# Nanobody replacements against nucleolar protein 56

A phenylalanine sits at the end of a helix in the target, just ahead of a short loop, its ring surrounded by a largely helical surface of mixed hydrophobic and charged residues. The target is eukaryotic nucleolar protein 56, possibly a single domain of it, and the binder is a 123-residue nanobody.

Target sequence: MDQIAPNLAALAGEIIGARLISHAGSLTNLAKCPASTIQILGAEKALFRALKTHGNTPKYGLIFNSSFIGKAPKKYKGKIARFLANKCSLATRIDCFAQHSTEMFGEKMCEQVEERLQFFETGVATRKNEDVMREAVDEYNTSVKLMTKQQKKKNKMKEKRKKH

Starting nanobody: QVQLQESGGGLVQPGGSLRLSCAASGDISLVLLMGWYRQAPGHQRELVAVKSLFGGTKYTESVKGRFTISRDNARKMVYLQMNSLKPEDTAVYYCNAELIKLGDDEDEDYDYWGQGTQVTVSS

In silico complex, binder last:
Amino acid sequence: MDQIAPNLAALAGEIIGARLISHAGSLTNLAKCPASTIQILGAEKALFRALKTHGNTPKYGLIFNSSFIGKAPKKYKGKIARFLANKCSLATRIDCFAQHSTEMFGEKMCEQVEERLQFFETGVATRKNEDVMREAVDEYNTSVKLMTKQQKKKNKMKEKRKKH
Amino acid sequence: QVQLQESGGGLVQPGGSLRLSCAASGDISLVLLMGWYRQAPGHQRELVAVKSLFGGTKYTESVKGRFTISRDNARKMVYLQMNSLKPEDTAVYYCNAELIKLGDDEDEDYDYWGQGTQVTVSS
Repeated sequence: MDQIAPNLAALAGEIIGARLISHAGSLTNLAKCPASTIQILGAEKALFRALKTHGNTPKYGLIFNSSFIGKAPKKYKGKIARFLANKCSLATRIDCFAQHSTEMFGEKMCEQVEERLQFFETGVATRKNEDVMREAVDEYNTSVKLMTKQQKKKNKMKEKRKKH
Repeated sequence: QVQLQESGGGLVQPGGSLRLSCAASGDISLVLLMGWYRQAPGHQRELVAVKSLFGGTKYTESVKGRFTISRDNARKMVYLQMNSLKPEDTAVYYCNAELIKLGDDEDEDYDYWGQGTQVTVSS
């Protein structure tokens, strides 16, 4: 799980992340899902019933077991589920389209979910998403540069050994 | 805000090549995916190629090995090199940009689209 979808795993946990991928059929299929679909994956029976009766749609499916939703005050569980689903959507797309494995974005998104939980309890403003994402992109680019340097050093040592 | 303008379309013979260009205005440093879609008359718009902020690429099966997407963030350009063109590649080609969500928590991802450029492959 960590090697396949590190950001989703960091955000939703390995078990929930694996269930989301399995339910979608693949990481690629999950990456095609909008956040509103991810929010209710695993609750299709309840969704069908709501549509048939013109009732309320389910607030969450497989993500119900997230500790973030469990921590949330009852009146905000739906809002946290929506927020978490948005972050899972982004994490999944990053994992699906990343050339180099990283969990940096998922870790930042965990911080954002915790900040949102605190906002509902205290009213303390959260960091702007743009600022958090720029920080994550900068950290990712730095990490890629280090990996490239290490690979070049390894290749240079291999060539040196062949000459000897 | 991101604005997209395509160019490079035209009429070409089967087996020929075209290079589509997409010029972006605005800050593309947080654009997660840039890509190309196409739409033939009477068909749904379909993905052709996408290149992520993180270096990954994806192509629809019918263009693999023939089309190459590239992204030049310094020049704010996205290119689609189309080789070995076939009549079934005839379509309007659209540049697309999908931002990493910039809004607070509950907004949809922002999608930006160009106006399209016609590619016609005929004998």

All structures and all effects of sequence changes come from prediction, not measurement. Numbering is sequential along each chain and follows no antibody scheme. Each mutant is built on the running best, initially the starting nanobody, which the model cannot place reliably on the target.

## p.Leu33Lys + p.Glu98Lys

Under p.Leu33Lys + p.Glu98Lys, interaction with the target is predicted to be disfavoured. The replacements add positive charge to CDR1 and CDR3. Neither parent nor mutant docks convincingly, so contacts offer no explanation, and the starting nanobody stays.

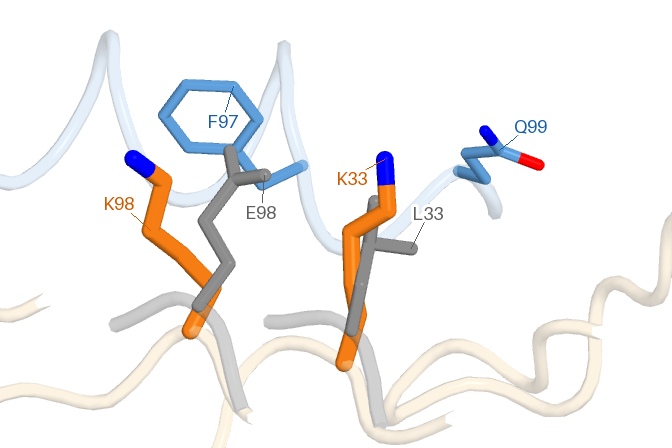
The p.Leu33Lys + p.Glu98Lys sites near target Phe97 and Gln99, with the old binder laid onto the new pose, old side chains gray, new ones orange and target residues blue. Throughout, dashed lines are the polar contacts of just the one model drawn; a bond that most other predictions lack is treated as absent in the text.

## p.Phe54Leu

The predicted affinity conferred by p.Phe54Leu far exceeds that of the running best. A defined binding mode appears. Leu54, in CDR2, nestles against target Ala98, Phe105 and Tyr140, while its backbone hydrogen-bonds to Tyr140 and to the backbone of target Gln99. A branched, flexible side chain plausibly fits this hydrophobic niche better than a rigid ring. The replacement is carried forward.

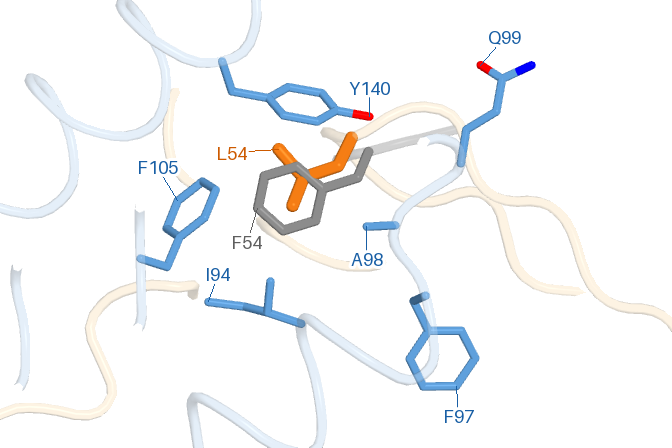
The p.Phe54Leu site with target Ala98, Gln99, Phe105 and Tyr140.

## p.Leu30Phe

Should p.Leu30Phe be adopted, the target is expected to be held more weakly. In CDR1, Leu30 lies against target Glu130 and Arg134. The ring keeps the first but trades the second for target Met133, and binder Leu32 leaves target Arg93. The extra bulk may unsettle the loop in this setting, and leucine stays.

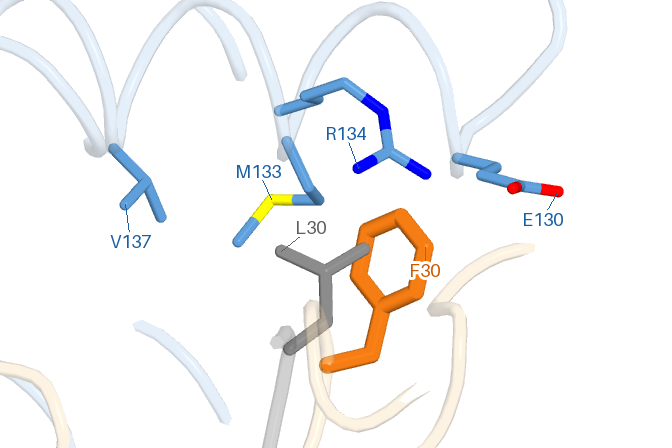
The p.Leu30Phe site with target Glu130, Met133 and Arg134.

## p.Ser29Val + p.Leu30Phe

If p.Ser29Val + p.Leu30Phe is introduced, predicted binding weakens. Binder Phe30 now covers target Glu130, Met133 and Arg134, but its neighbour Val29 only grazes Arg134, to which serine made a hydrogen bond. Broader contact by the ring is not enough, and the pair is dropped.

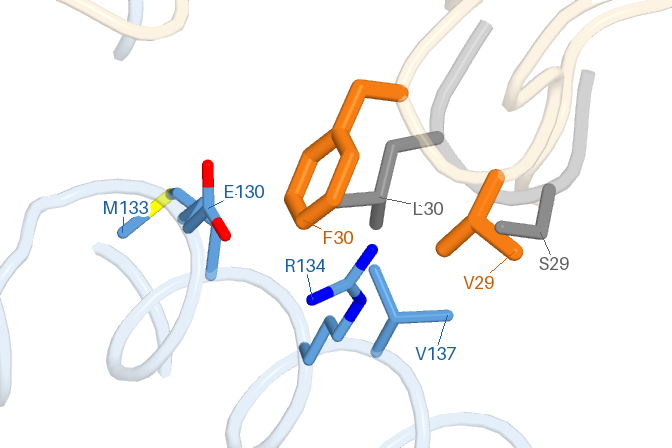
The p.Ser29Val + p.Leu30Phe sites with target Glu130, Met133, Arg134 and Val137.

## p.Leu54Gly + p.Gly103Pro

As far as modelled binding goes, p.Leu54Gly + p.Gly103Pro is detrimental. Glycine vacates the niche that Leu54 filled, leaving a backbone hydrogen bond to target His100. The nanobody shifts, and its Val50 and Ser52 come off target Phe97. CDR3 position 103 makes only glancing contact before and after, so the missing leucine is the likelier cause, though this is not isolated. Neither replacement is kept.

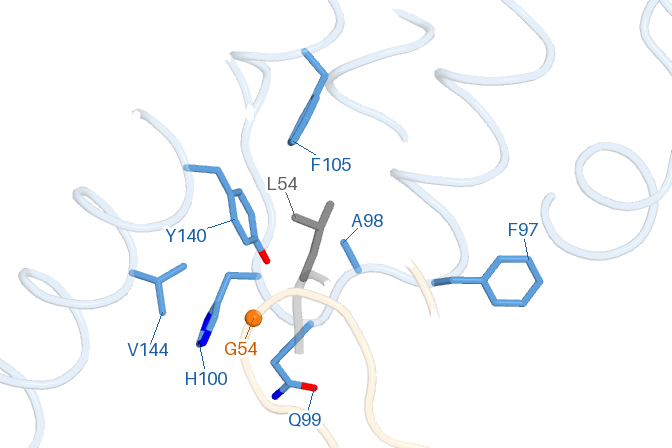
The p.Leu54Gly site with target Ala98, Gln99, His100, Phe105 and Tyr140.

## p.Leu30Trp + p.Ile100Tyr

Here p.Leu30Trp + p.Ile100Tyr is examined. Predicted binding is greatly diminished by it, and no reliable complex remains. Binder Leu30 and CDR3 Ile100 lay along one target helix, the latter against Met133. Two large aromatics may crowd that surface, but their effects cannot be separated. Both are discarded.

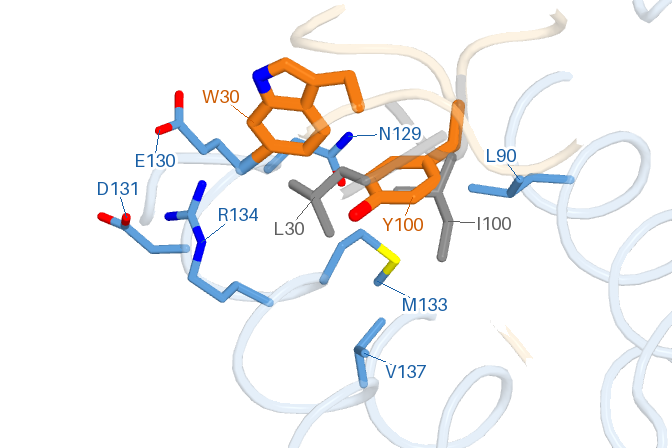
The p.Leu30Trp + p.Ile100Tyr sites with target Leu90, Glu130, Met133 and Arg134.

## p.Ser29Val

Under p.Ser29Val, the predicted interaction is essentially unaffected. The hydrogen bond to target Arg134 goes, as does binder Asp27's salt bridge to it, and valine just brushes target Glu130. A new hydrogen bond from binder Lys101 to target Asn86 may partly compensate. Serine stays.

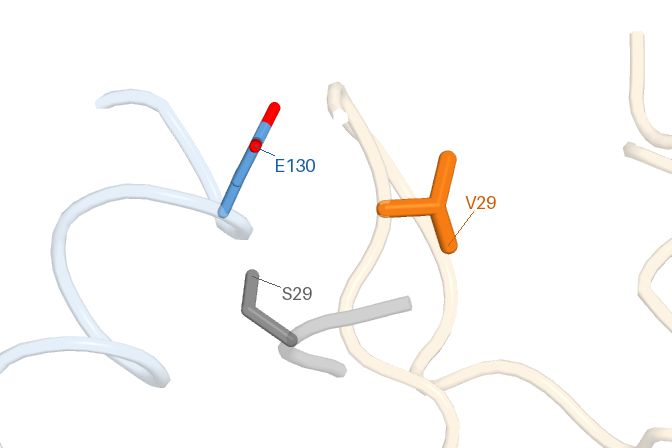
The p.Ser29Val site with target Glu130, the old binder laid onto the new pose.

## p.Ile100Thr

The computed affinity conferred by p.Ile100Thr roughly equals that of the running best. The smaller, more polar threonine rests on target Leu90 where isoleucine met Met133. Both are beta-branched, which may make the exchange easy to accommodate. Isoleucine is retained.

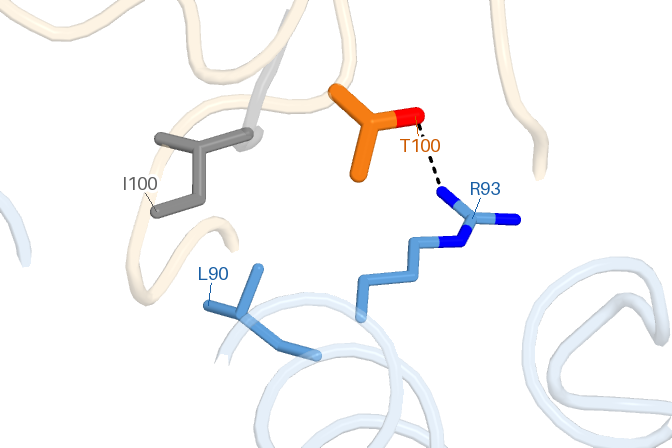
The p.Ile100Thr site with target Leu90 and Arg93, the old binder laid onto the new pose.

## p.Leu30Tyr

Should p.Leu30Tyr be adopted, the model has the target held far more weakly. Leucine's contacts with target Glu130 and Arg134 give way to an uncertain placement of the whole nanobody. Phenylalanine here still docked, so the added hydroxyl may be too long or too polar for this spot. The running best stands.

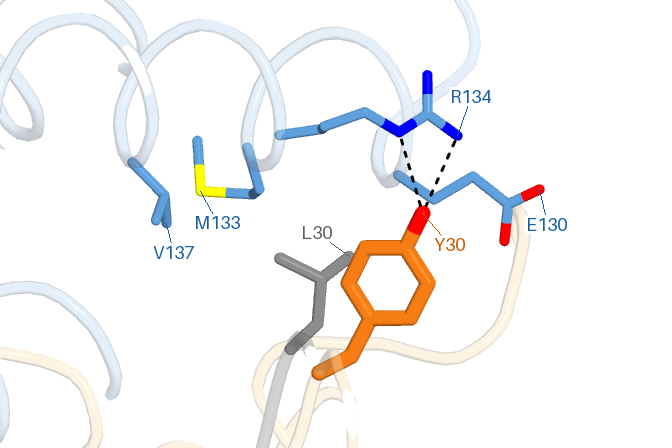
The p.Leu30Tyr site with target Glu130, Met133, Arg134 and Val137.

## p.Leu53Ile

If p.Leu53Ile is introduced, predicted binding stays about the same. In CDR2, Leu53 leans on target Val137, whereas its isomer only skims Val137 and Asn141. CDR3 both gains and loses contacts, perhaps evening things out. Leucine remains.

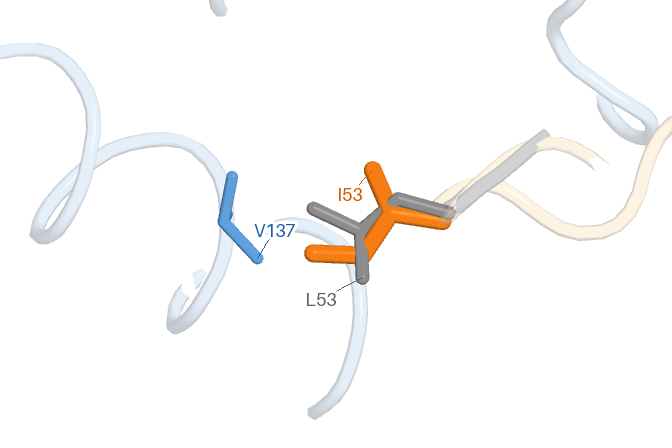
The p.Leu53Ile site with target Val137.

## p.Leu30Gln + p.Ser52Glu

For predicted binding, p.Leu30Gln + p.Ser52Glu is strongly detrimental, leaving no trustworthy docking. Glutamine makes binder position 30 polar. Glutamate puts a long, charged side chain where CDR2 Ser52 touched target Phe97 and hydrogen-bonded to its backbone. Either could be responsible, and both are dropped.

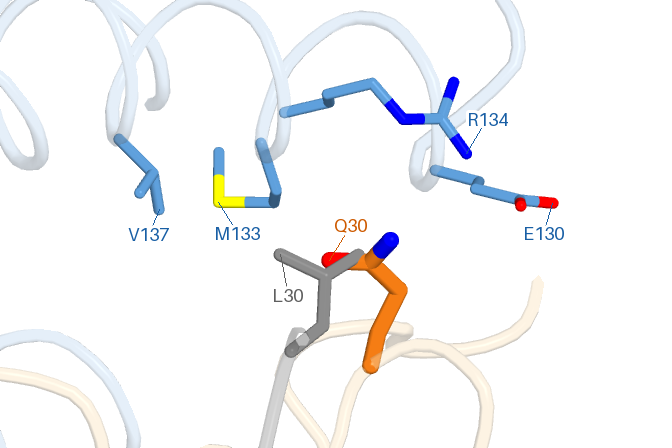
The p.Leu30Gln site with target Glu130, Met133, Arg134 and Val137.

## p.Leu32Tyr + p.Glu98Gln

With p.Leu32Tyr + p.Glu98Gln, modelled binding is diminished. CDR1 Tyr32 keeps leucine's contacts with target Arg93 and Ile94, adds Phe97, and hydrogen-bonds to the target backbone at Ile94 and Ala98. Binder Gln98, however, loses glutamate's salt bridge to Arg93 and hardly reaches it. Binder Asp27, Lys58 and Glu106 also lose contacts. Tyrosine's local gains apparently fail to cover these losses, and the pair is set aside.

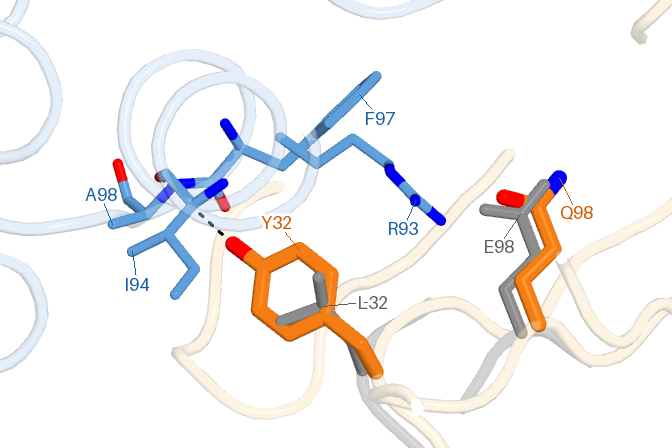
The p.Leu32Tyr + p.Glu98Gln sites with target Arg93, Ile94, Phe97 and Ala98.

## p.Leu30Phe + p.Glu98Ile

Under p.Leu30Phe + p.Glu98Ile, interaction with the target is predicted to be favoured. Binder Ile98 swaps the salt bridge for packing against target Arg93, whose long aliphatic stem can suit a hydrophobic partner. The nanobody repositions: its Leu33 also meets Arg93, and Phe30 settles on target Met133, Arg134 and Val137. Since p.Leu30Phe alone was unfavourable, the shift may be what accommodates the ring, but Ile98 is never tested alone. Both are carried forward.

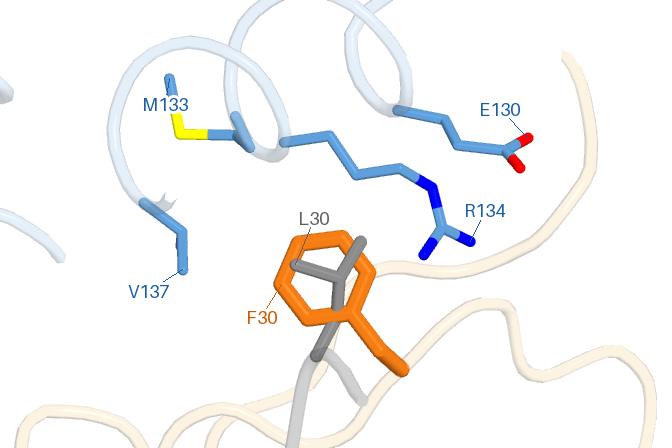
The p.Leu30Phe site with target Glu130, Met133, Arg134 and Val137.

## p.Lys58Leu + p.Asp111Glu

The affinity expected from p.Lys58Leu + p.Asp111Glu about matches that of the running best. CDR2 Leu58 still touches target Phe97 but cannot make lysine's hydrogen bond to the backbone of target Cys96. CDR3 Glu111 preserves aspartate's salt bridge to target Arg93. With those two contacts conserved, the hydrogen bond seems dispensable. Neither replacement is adopted.

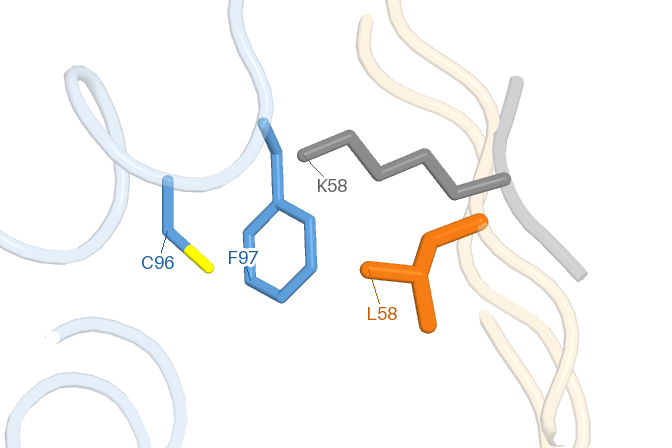
The p.Lys58Leu site with target Cys96 and Phe97.

## p.Asp27Gly

Should p.Asp27Gly be adopted, the target is predicted to be held about equally tightly. CDR1 Asp27 lost its salt bridge to target Arg134 when the nanobody repositioned, and neither it nor glycine makes a lasting contact now. Aspartate stays.

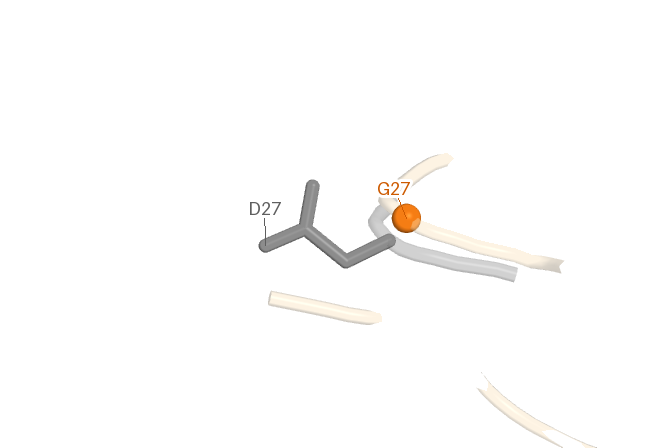
The p.Asp27Gly site, with no target residue close enough to be drawn.

## p.Ser29Val with Phe30 and Ile98

If p.Ser29Val is introduced into this background, predicted binding improves. Valine gives up serine's hydrogen bonds to target Glu130 and Arg134 but stays against Glu130. In CDR2, Ser52, Leu53 and Leu54 gain contact with target Phe97, Val137 and Ile94 respectively. Releasing the polar tether may let that loop seat better, a benefit not seen in the earlier backgrounds. The replacement is carried forward.

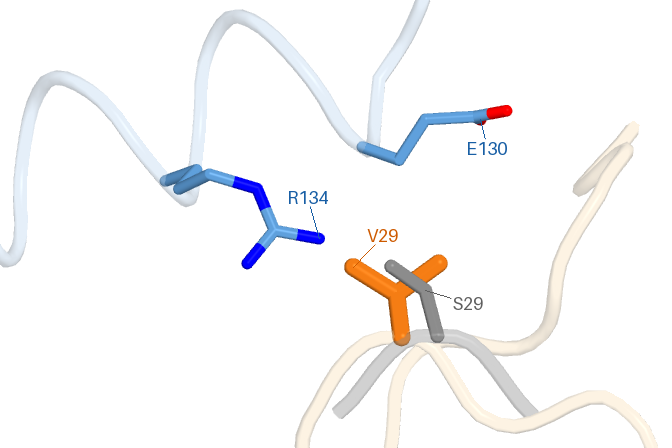
The p.Ser29Val site with target Glu130 and Arg134.

## p.Ser52Pro

In terms of computed binding, p.Ser52Pro is highly detrimental. Serine sat against target Phe97, which proline scarcely meets. Binder Leu32 and Leu54 lose target Ile94, and Leu53 loses target Val137. Proline restricts the backbone and lacks an amide hydrogen, so it may distort CDR2. Serine is kept.

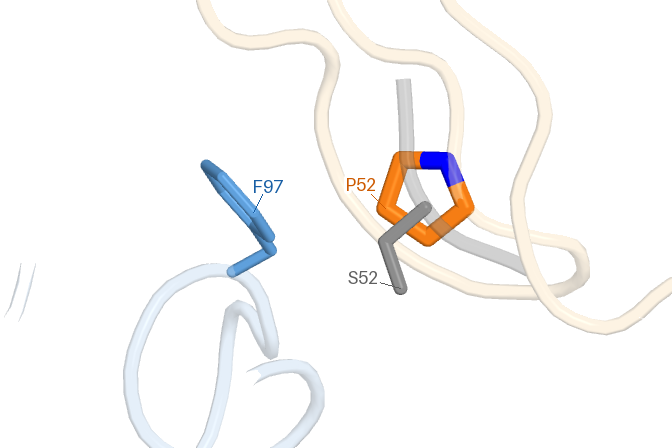
The p.Ser52Pro site with target Phe97.

## p.Gly56Ile

Here p.Gly56Ile is examined. Predicted binding is sharply diminished by it. Isoleucine touches target Phe97, Ala98 and Gln99, but glycine's backbone-to-backbone hydrogen bond with Phe97 disappears, and binder Leu33, Ser52 and Leu53 lose contacts. The side chain probably props CDR2 away from the surface. Glycine is kept.

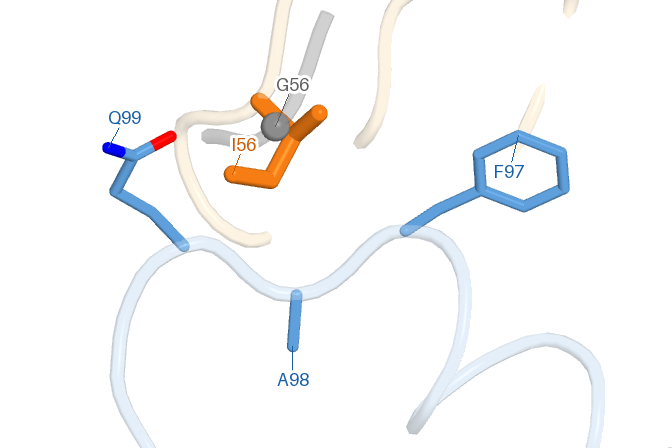
The p.Gly56Ile site with target Phe97, Ala98 and Gln99.

## The resulting design

The best design overall is p.Ser29Val + p.Leu30Phe + p.Phe54Leu + p.Glu98Ile. It has a confidently modelled interface and is predicted to bind far better than the starting nanobody.

Final nanobody: QVQLQESGGGLVQPGGSLRLSCAASGDIVFVLLMGWYRQAPGHQRELVAVKSLLGGTKYTESVKGRFTISRDNARKMVYLQMNSLKPEDTAVYYCNAILIKLGDDEDEDYDYWGQGTQVTVSS

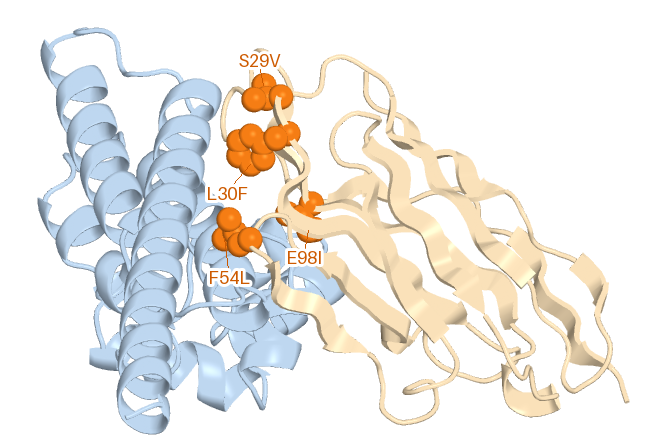
The whole final complex, target pale blue and binder pale orange, with side chains that differ from the start as orange spheres.

## What the target asks of a binder

The predictions favour a CDR2 that lies close against target Phe97 and the loop after it. Binder Leu54 is the clearest anchor, sitting among target Ile94, Ala98, Phe105 and Tyr140. Small residues nearby appear to allow that approach, with binder Ser52 against Phe97 and Gly56 bonded to its backbone.

They also favour hydrophobic contact along the neighbouring helices: binder Val29 on target Glu130, Phe30 on Met133 and Val137, and Ile98 on Arg93. These are best treated as a set, since the first two help only in designs containing Ile98.

Acidic CDR3 residues meet the target's basic ones, with binder Glu106 pairing with Lys87 and Arg116, Asp109 with Arg82, and Asp111 with Arg93. These charges are never removed, so their contribution is untested. Binder positions 27, 53, 58 and 100 tolerate some variation.

The predictions argue against phenylalanine at binder position 54, proline at 52, isoleucine at 56 and tyrosine at 30. Glycine at 54, tryptophan or glutamine at 30, and glutamate at 52 are also suspect, though seen only in pairs. Above all, they favour keeping CDR2 closely seated over adding contacts at any one residue.